# Recognition of ribosomal protein bS16 by a helical minibinder

An arginine projected from a strand of small ribosomal subunit protein bS16, the target, into a site shared with tyrosines, prolines and several charged side chains. A 63-residue minibinder was varied against this surface, each variant being made from the running best and compared with it. All structures and binding effects here were model predictions, and experiments might show otherwise.

Target sequence: MAVRIRLRRMGAKKRPYYRLVVADSRVPRDGSYIEAIGSYDPMTEPAVIKVDVEKALLWLSRGAQPSDSARQVLEKAGVLEKYKSGTAAGSGEEGEQNGALAGAGAQDGGTN

Starting binder: DSEELARAVIKFALEIAEKYGDEDFERFASWVIRKLKSGGSPKAIKRFKERLEIMKEILEEDD

Modelled complex:
């Protein structure tokens, strides 16, 4: 029961926006938190998800339990996939910026 | 049948909005519904459905 990862509401009443935080499960939802490890903006297309992957993996390895909503955000960021493959070669997690780049082979002979 | 999928997701959004009566969710749901009514690929519609599910879970957690 030590630590949870959850979404904390941060946006104005007319603009939902959330911070992904690590907090002690004994602390109330609106209380202090140990640290922020990301953010979630659901009102963009694509949604903006920012996660400090190294911090998230560290807390998950320490037994932090994400809330249902935080788990889904971490899954969409590719963090849960990386965590599940934790001992793999570590080269299968190329999806840090999923929505931005799709083919990075433009380095080869791009004459402009 | 992207149109049927979009209608199902719109119904889902409206059911959540009615159940919780949350102003932030209502604003978000209206935005999603507008996007879905303008058309979209099945993949985009599924992304909006997943986003609605995340928001629903947040409402359940925030109480």
């Amino acid at each position: 029961m030590a630590v949870r990862i959850r979404l904390r509401r941060m946006g104005a009443k007319k603009r939902p926006y959330y911070r992904l935080v690590v907090a002690d499960s004994r602390v109330p939802r609106d209380g202090s938190y140990i640290e922020a490890i990301g953010s979630y903006d659901p009102m963009t297309e694509p949604a903006v998800i920012k996660v400090d992957v190294e911090k998230a993996l560290l807390w998950l390895s320490r037994g932090a339990q994400p809330s249902d909503s935080a788990r889904q955000v971490l899954e969409k960021a590719g963090v849960l996939e990386k965590y599940k493959s934790g001992t793999a070669a570590g080269s299968g997690e190329e999806g840090e910026q999923n929505g931005a780049l799709a083919g990075a082979g433009a380095q080869d002979g791009g004459t402009n | 049948d992207s149109e049927e999928l979009a209608r199902a997701v719109i119904k889902f959004a409206l059911e959540i909005a009615e159940k919780y009566g949350d102003e932030d969710f209502e604003r978000f749901a209206s935005w999603v519904i507008r996007k879905l009514k303008s058309g979209g690929s099945p993949k985009a519609i599924k992304r909006f459905k997943e986003r609605l599910e995340i928001m629903k879970e947040i409402l359940e957690e925030d109480d």

## The polar flanks

Looking at p.Glu57Asp, the predicted binding verdict was neutral, and the starting design stayed. On binder helix 3, the shorter acid still packed against target Asp68 and Ser69 and hydrogen-bonded to Gln72. It came near the like charge of Asp68, apparently at little cost.

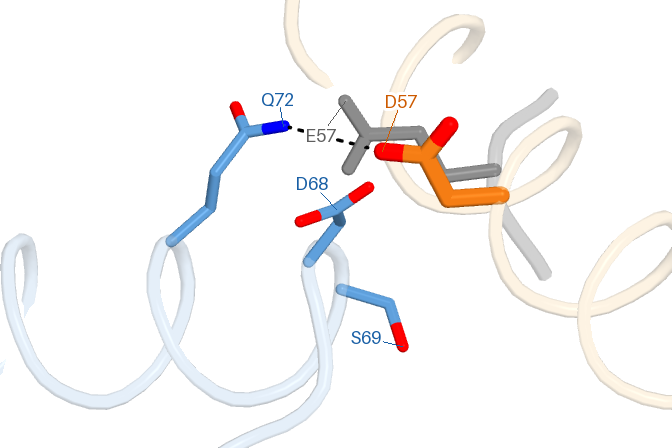
Binder p.Glu57Asp beside target Asp68, Ser69 and Gln72, with the old side chain gray, the new one orange and target residues blue. Dashes in these pictures mark polar contacts in a single prediction; the text follows the consensus of the predictions, so the two can differ.

For p.Asp24Gly, the predicted direction of binding was downward. On binder helix 2, Asp24 had formed a salt bridge with target Arg9 and rested against Pro16. Glycine held neither contact, and binder Arg27 left target Met43. The missing carboxylate and glycine's poor helix propensity could both have contributed.

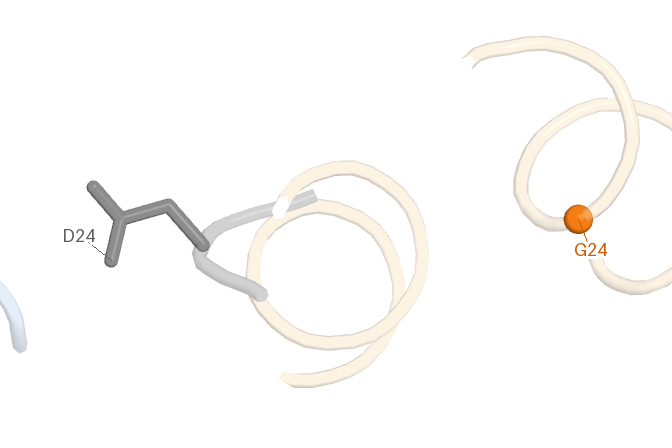
Binder p.Asp24Gly, with the old binder laid onto the new pose and no target residue near enough to draw.

The interaction made by p.Arg47Asn + p.Glu50Lys + p.Asp62Glu gained predicted strength, making this the running best. Binder position 47 gave up its salt bridge to target Glu45, and position 50 traded one with target Lys76 for a hydrogen bond to Gln72. The longer acid at binder position 62 switched from target Arg29 to Arg9. No single mutation could be credited.

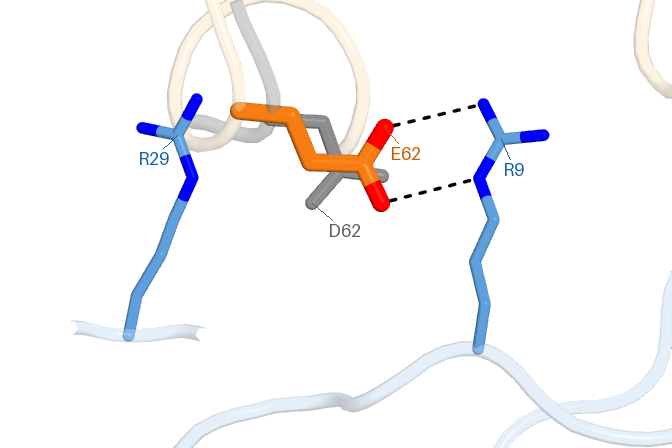
Binder p.Asp62Glu with target Arg9 and Arg29.

## The strand face and the chain end

Looking at p.Ile58Thr, the predicted verdict was unfavorable. Binder Ile58, on helix 3, had packed against target Leu7 and Tyr18, whereas threonine reached only Tyr18. A smaller, more polar side chain probably covered this hydrophobic patch less well.

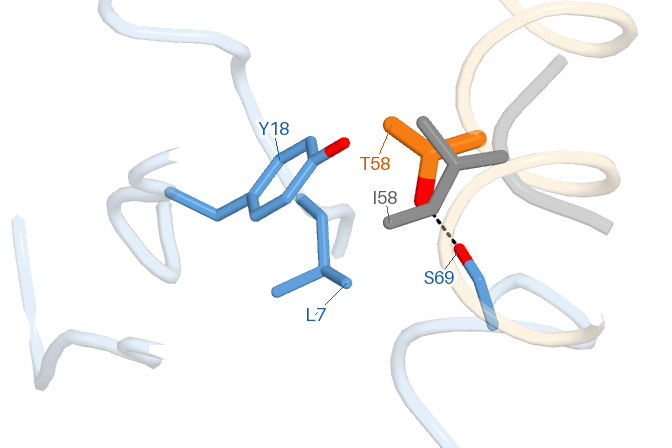
Binder p.Ile58Thr near target Leu7, Tyr18 and Ser69.

With p.Asp22Gly, predicted binding moved sharply downward. Asp22, in a binder loop, had paired with target Arg9. Glycine made no lasting contact, and binder Glu62 lost its bridge to Arg9 too, suggesting that the loop acid helped organize the charged cluster.

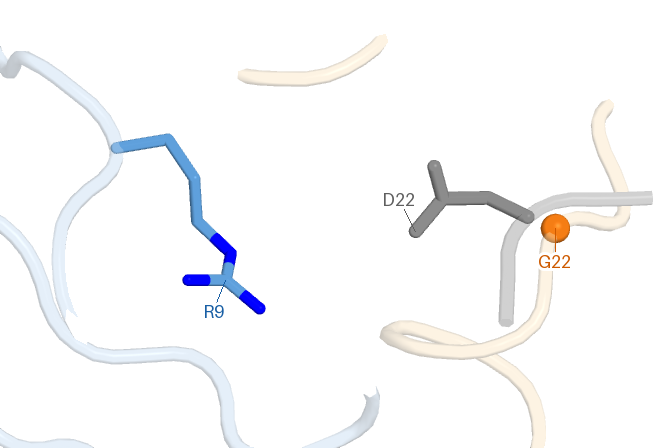
Binder p.Asp22Gly beside target Arg9.

The p.Asp63Gln variant gained modelled binding strength and became the running best. Neither side chain at the binder's C-terminus touched the target steadily, so contacts did not explain the gain. Removing a negative charge from an acidic tail may have helped.

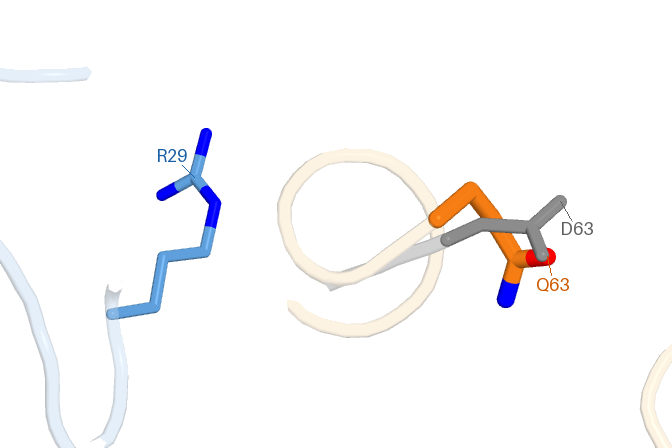
Binder p.Asp63Gln near target Arg29.

## The tyrosine and proline surface

Looking at p.Ile54Lys + p.Met55Val, the predicted verdict was strongly unfavorable. From binder helix 3, Ile54 had lain against target Tyr40 and Gln72, and Met55 against Pro16, Tyr18 and Pro42. The variant could not be placed reliably, perhaps because it brought a charge and a shorter side chain to a largely nonpolar surface.

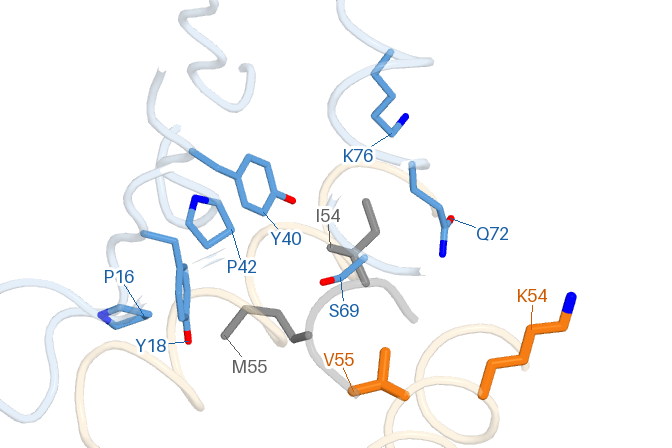
Binder p.Ile54Lys + p.Met55Val laid onto the earlier pose, near target Pro16, Tyr18, Tyr40, Pro42 and Gln72.

For p.Met55Val alone, predicted binding went downward. Valine kept target Tyr18 and Pro42 but missed Pro16, and binder Glu57 lost its packing on target Asp68 and Ser69. Methionine's reach seemed useful. The milder loss also implied that binder Lys54 had added to the preceding decline.

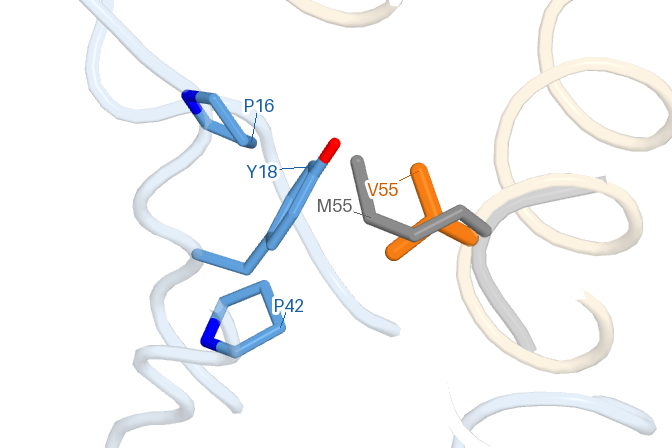
Binder p.Met55Val against target Pro16, Tyr18 and Pro42.

## The basic edge and the loops

The interaction made by p.Asp22His + p.Glu62Asp lost much predicted strength against the running best. Binder His22 had no steady partner, while binder Asp62 turned back to target Arg29. Both positions thus gave up salt bridges to target Arg9, a plausible cause, although their shares could not be separated.

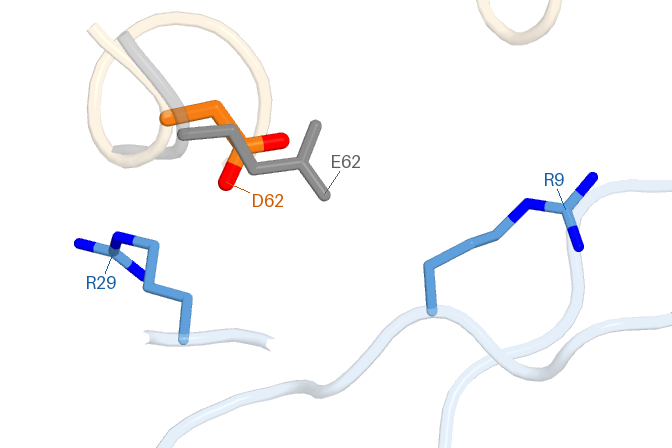
Binder p.Glu62Asp with target Arg9 and Arg29.

Looking at p.Asp24Gln + p.Arg51Asn + p.Ile54Lys, the computed verdict was heavily unfavorable, with no dependable binding geometry. On binder helix 3, Arg51 had bridged to target Glu45 and hydrogen-bonded to the backbone of Pro42 and Thr44. The variant also removed an acid facing target Arg9 and again put lysine opposite Tyr40, leaving several possible causes.

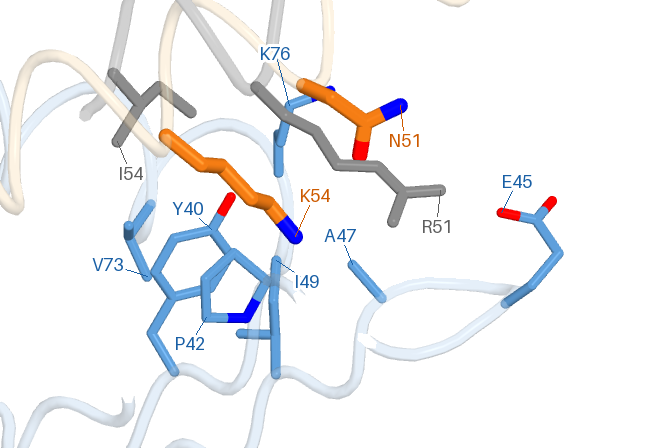
Binder p.Arg51Asn + p.Ile54Lys laid onto the earlier pose, near target Tyr40, Pro42, Glu45 and Lys76.

For p.Asp24Arg + p.Trp31Tyr + p.Ile33Val, the predicted direction was steeply downward. Binder Arg24 gained hydrogen bonds to the backbone of target Met10, Ala12 and Lys13, but set a positive charge beside Arg9, where repulsion may have outweighed them. Binder Tyr31 kept target Met43 and exchanged Thr44 packing for a hydrogen bond to Glu45. Binder position 33 remained out of contact.

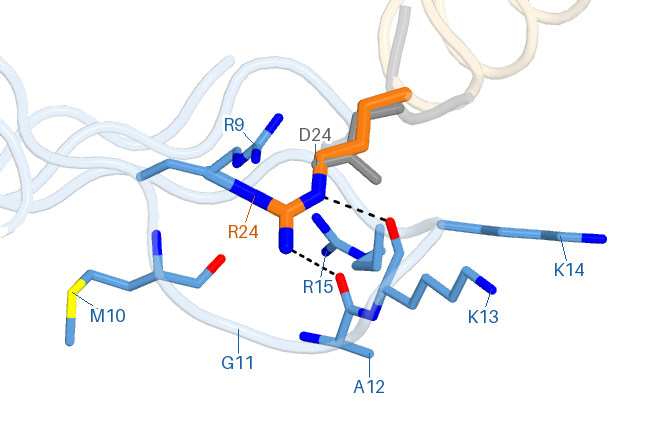
Binder p.Asp24Arg beside target Arg9, Met10, Ala12, Lys13 and Lys14.

## Around the target's methionine loop

The p.Phe28Leu variant lost predicted binding strength. On binder helix 2, Phe28 had spanned target Pro16, Pro42 and Met43. Leucine missed Pro16, and binder Met55 slipped off target Pro42. The broad ring probably filled this space better.

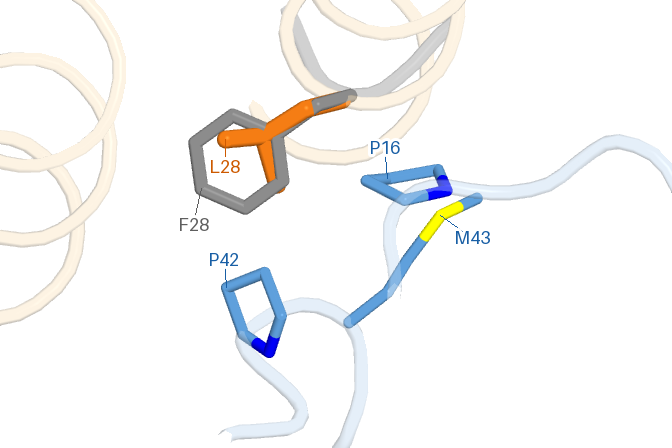
Binder p.Phe28Leu against target Pro16, Pro42 and Met43.

Looking at p.Arg27Glu + p.Trp31Tyr + p.Arg51Asn, the predicted verdict was neutral, and the running best was retained. Binder Glu27 still touched target Lys14 but lost the hydrogen bond to its backbone. Binder Tyr31 added bonds to the backbone of target Thr44 and Glu45, while binder Asn51 exchanged arginine's contacts for a bond to target Tyr40. Binder Ala44 and Asn47 engaged target Glu45. These gains may have offset the loss of the bridges from binder Asp22 and Glu62 to target Arg9.

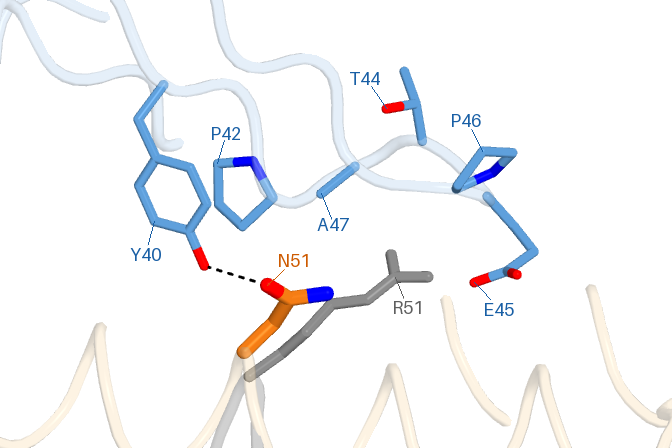
Binder p.Arg51Asn near target Tyr40, Pro42, Thr44 and Glu45.

With p.Phe48Pro, predicted binding fell steeply, and no trustworthy placement emerged. Binder Phe48 had only grazed target Glu45, so that contact hardly explained the loss. Proline, which lacks a backbone amide hydrogen, probably disrupted helix 3.

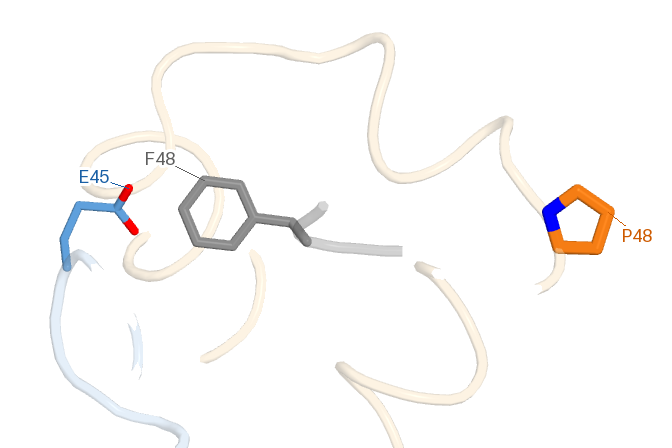
Binder p.Phe48Pro laid onto the earlier pose, near target Glu45.

## The rim of the site

The interaction made by p.Asp22Ser lost a great deal of predicted strength. Serine, like glycine and histidine before it, failed to engage target Arg9. This binder loop position appeared to need a carboxylate, for which a small polar group was no substitute.

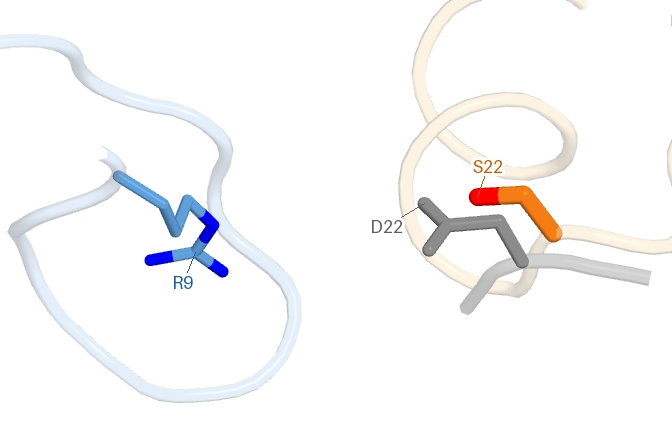
Binder p.Asp22Ser beside target Arg9.

Looking at p.Arg27Lys + p.Glu57Asp + p.Leu59Asn, the modelled verdict was strongly unfavorable. Binder Lys27 preserved the contacts with target Lys14. Binder Asp57 kept target Gln72 but left Asp68 and Ser69, and binder position 59 lost a marginal touch on target Arg9. Such modest changes explained little, though replacing leucine with asparagine may have destabilized the binder's own packing.

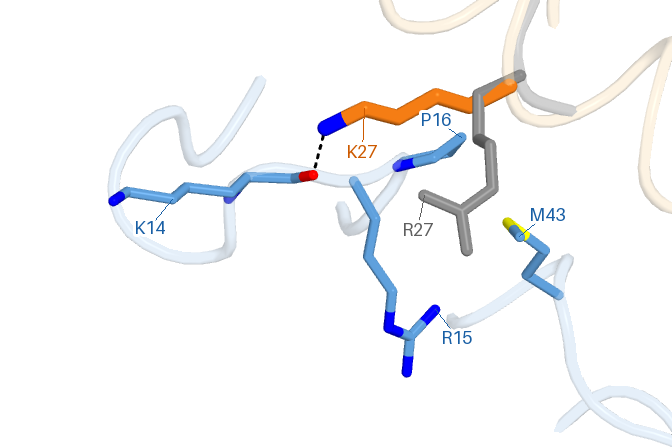
Binder p.Arg27Lys near target Lys14, Arg15, Pro16 and Met43.

For p.Trp31Tyr alone, predicted binding moved downward. On binder helix 2, tryptophan had covered target Met43 and Thr44. Tyrosine packed only on Met43 and bonded to its backbone, while binder Asp24 and Arg27 lost their contacts with target Pro16 and the Lys14 backbone, respectively. The larger ring seemed preferable here, although tyrosine had been tolerated alongside Glu27 and Asn51 in the binder.

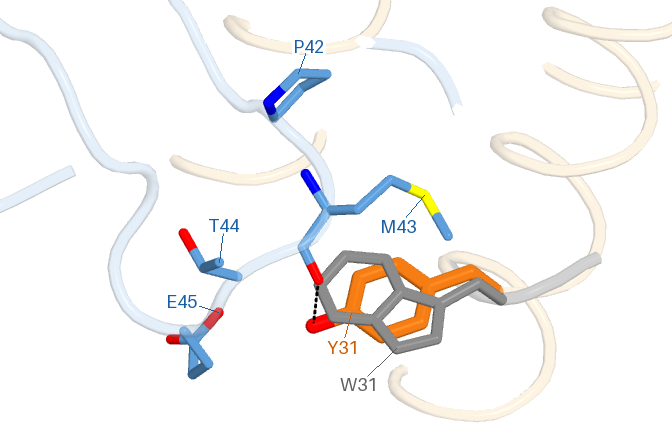
Binder p.Trp31Tyr near target Pro42, Met43, Thr44 and Glu45.

## Along binder helix 3

The p.Ile54Glu + p.Glu57Asp + p.Glu61Tyr variant lost much predicted binding strength and had no reliable docked arrangement. Binder Glu61 had hydrogen-bonded to target Ser67 and Ser69 and the backbone of Asp68 and Ser69, a network poorly suited to a bulky tyrosine. Binder position 54 again carried a charge opposite target Tyr40. Either could have mattered, whereas binder Asp57 alone had earlier been neutral.

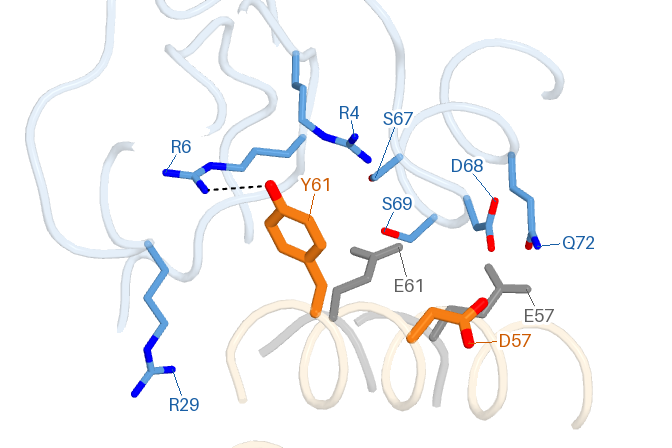
Binder p.Glu61Tyr + p.Glu57Asp near target Arg29, Ser67, Asp68, Ser69 and Gln72.

Looking at p.Lys19Glu + p.Arg51Asn, the predicted verdict was favorable, and the variant became the running best. Position 19, on binder helix 1, had no steady target contact before or after. Binder Asn51 gave up arginine's salt bridge and backbone bonds, instead hydrogen-bonding to target Tyr40 and packing on Pro42. Binder Trp31, Ala44 and Asn47 gained contacts with target Glu45. The shorter side chain may have let this loop settle closer, but neither mutation was tested alone.

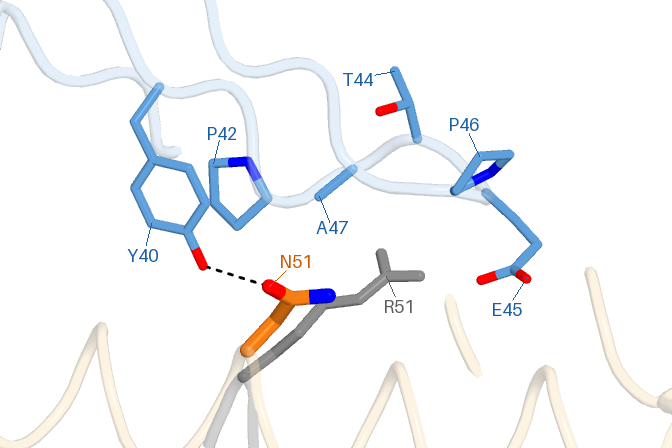
Binder p.Arg51Asn with target Tyr40, Pro42, Thr44 and Glu45.

## The whole interface

This last variant was the overall best, carrying p.Lys19Glu + p.Arg47Asn + p.Glu50Lys + p.Arg51Asn + p.Asp62Glu + p.Asp63Gln. It was predicted to bind far better than the starting design, through a confidently modelled interface.

Final binder: DSEELARAVIKFALEIAEEYGDEDFERFASWVIRKLKSGGSPKAIKNFKKNLEIMKEILEEEQ

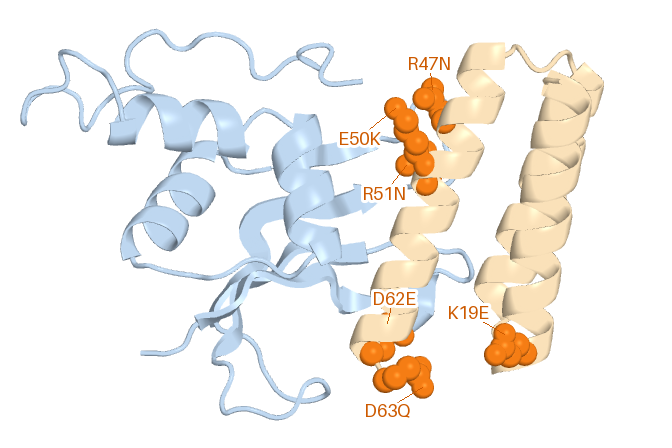
The final complex, with the target pale blue, the binder pale orange and side chains differing from the start as orange spheres.

The predictions favored acids around target Arg9, supplied by binder Asp22, Asp24 and Glu62, with the clearest evidence for Asp22. They favored substantial hydrophobic side chains at binder positions 28, 31, 54, 55 and 58, facing target Leu7, Pro16, Tyr18, Tyr40, Pro42 and Met43. The best design also kept binder Glu61 on target Ser67 through Ser69 and an acid at 57 on Gln72, and used asparagines at 47 and 51 for target Glu45 and Tyr40, although these were not tested singly.

The predictions disfavored removing the binder's acids at 22 or 24, shrinking its hydrophobic residues at 28, 31, 55 or 58, and putting proline at 48 within helix 3. Variants with a positive charge at 24 or either charge at 54 also fared very poorly, though always in combination with other mutations.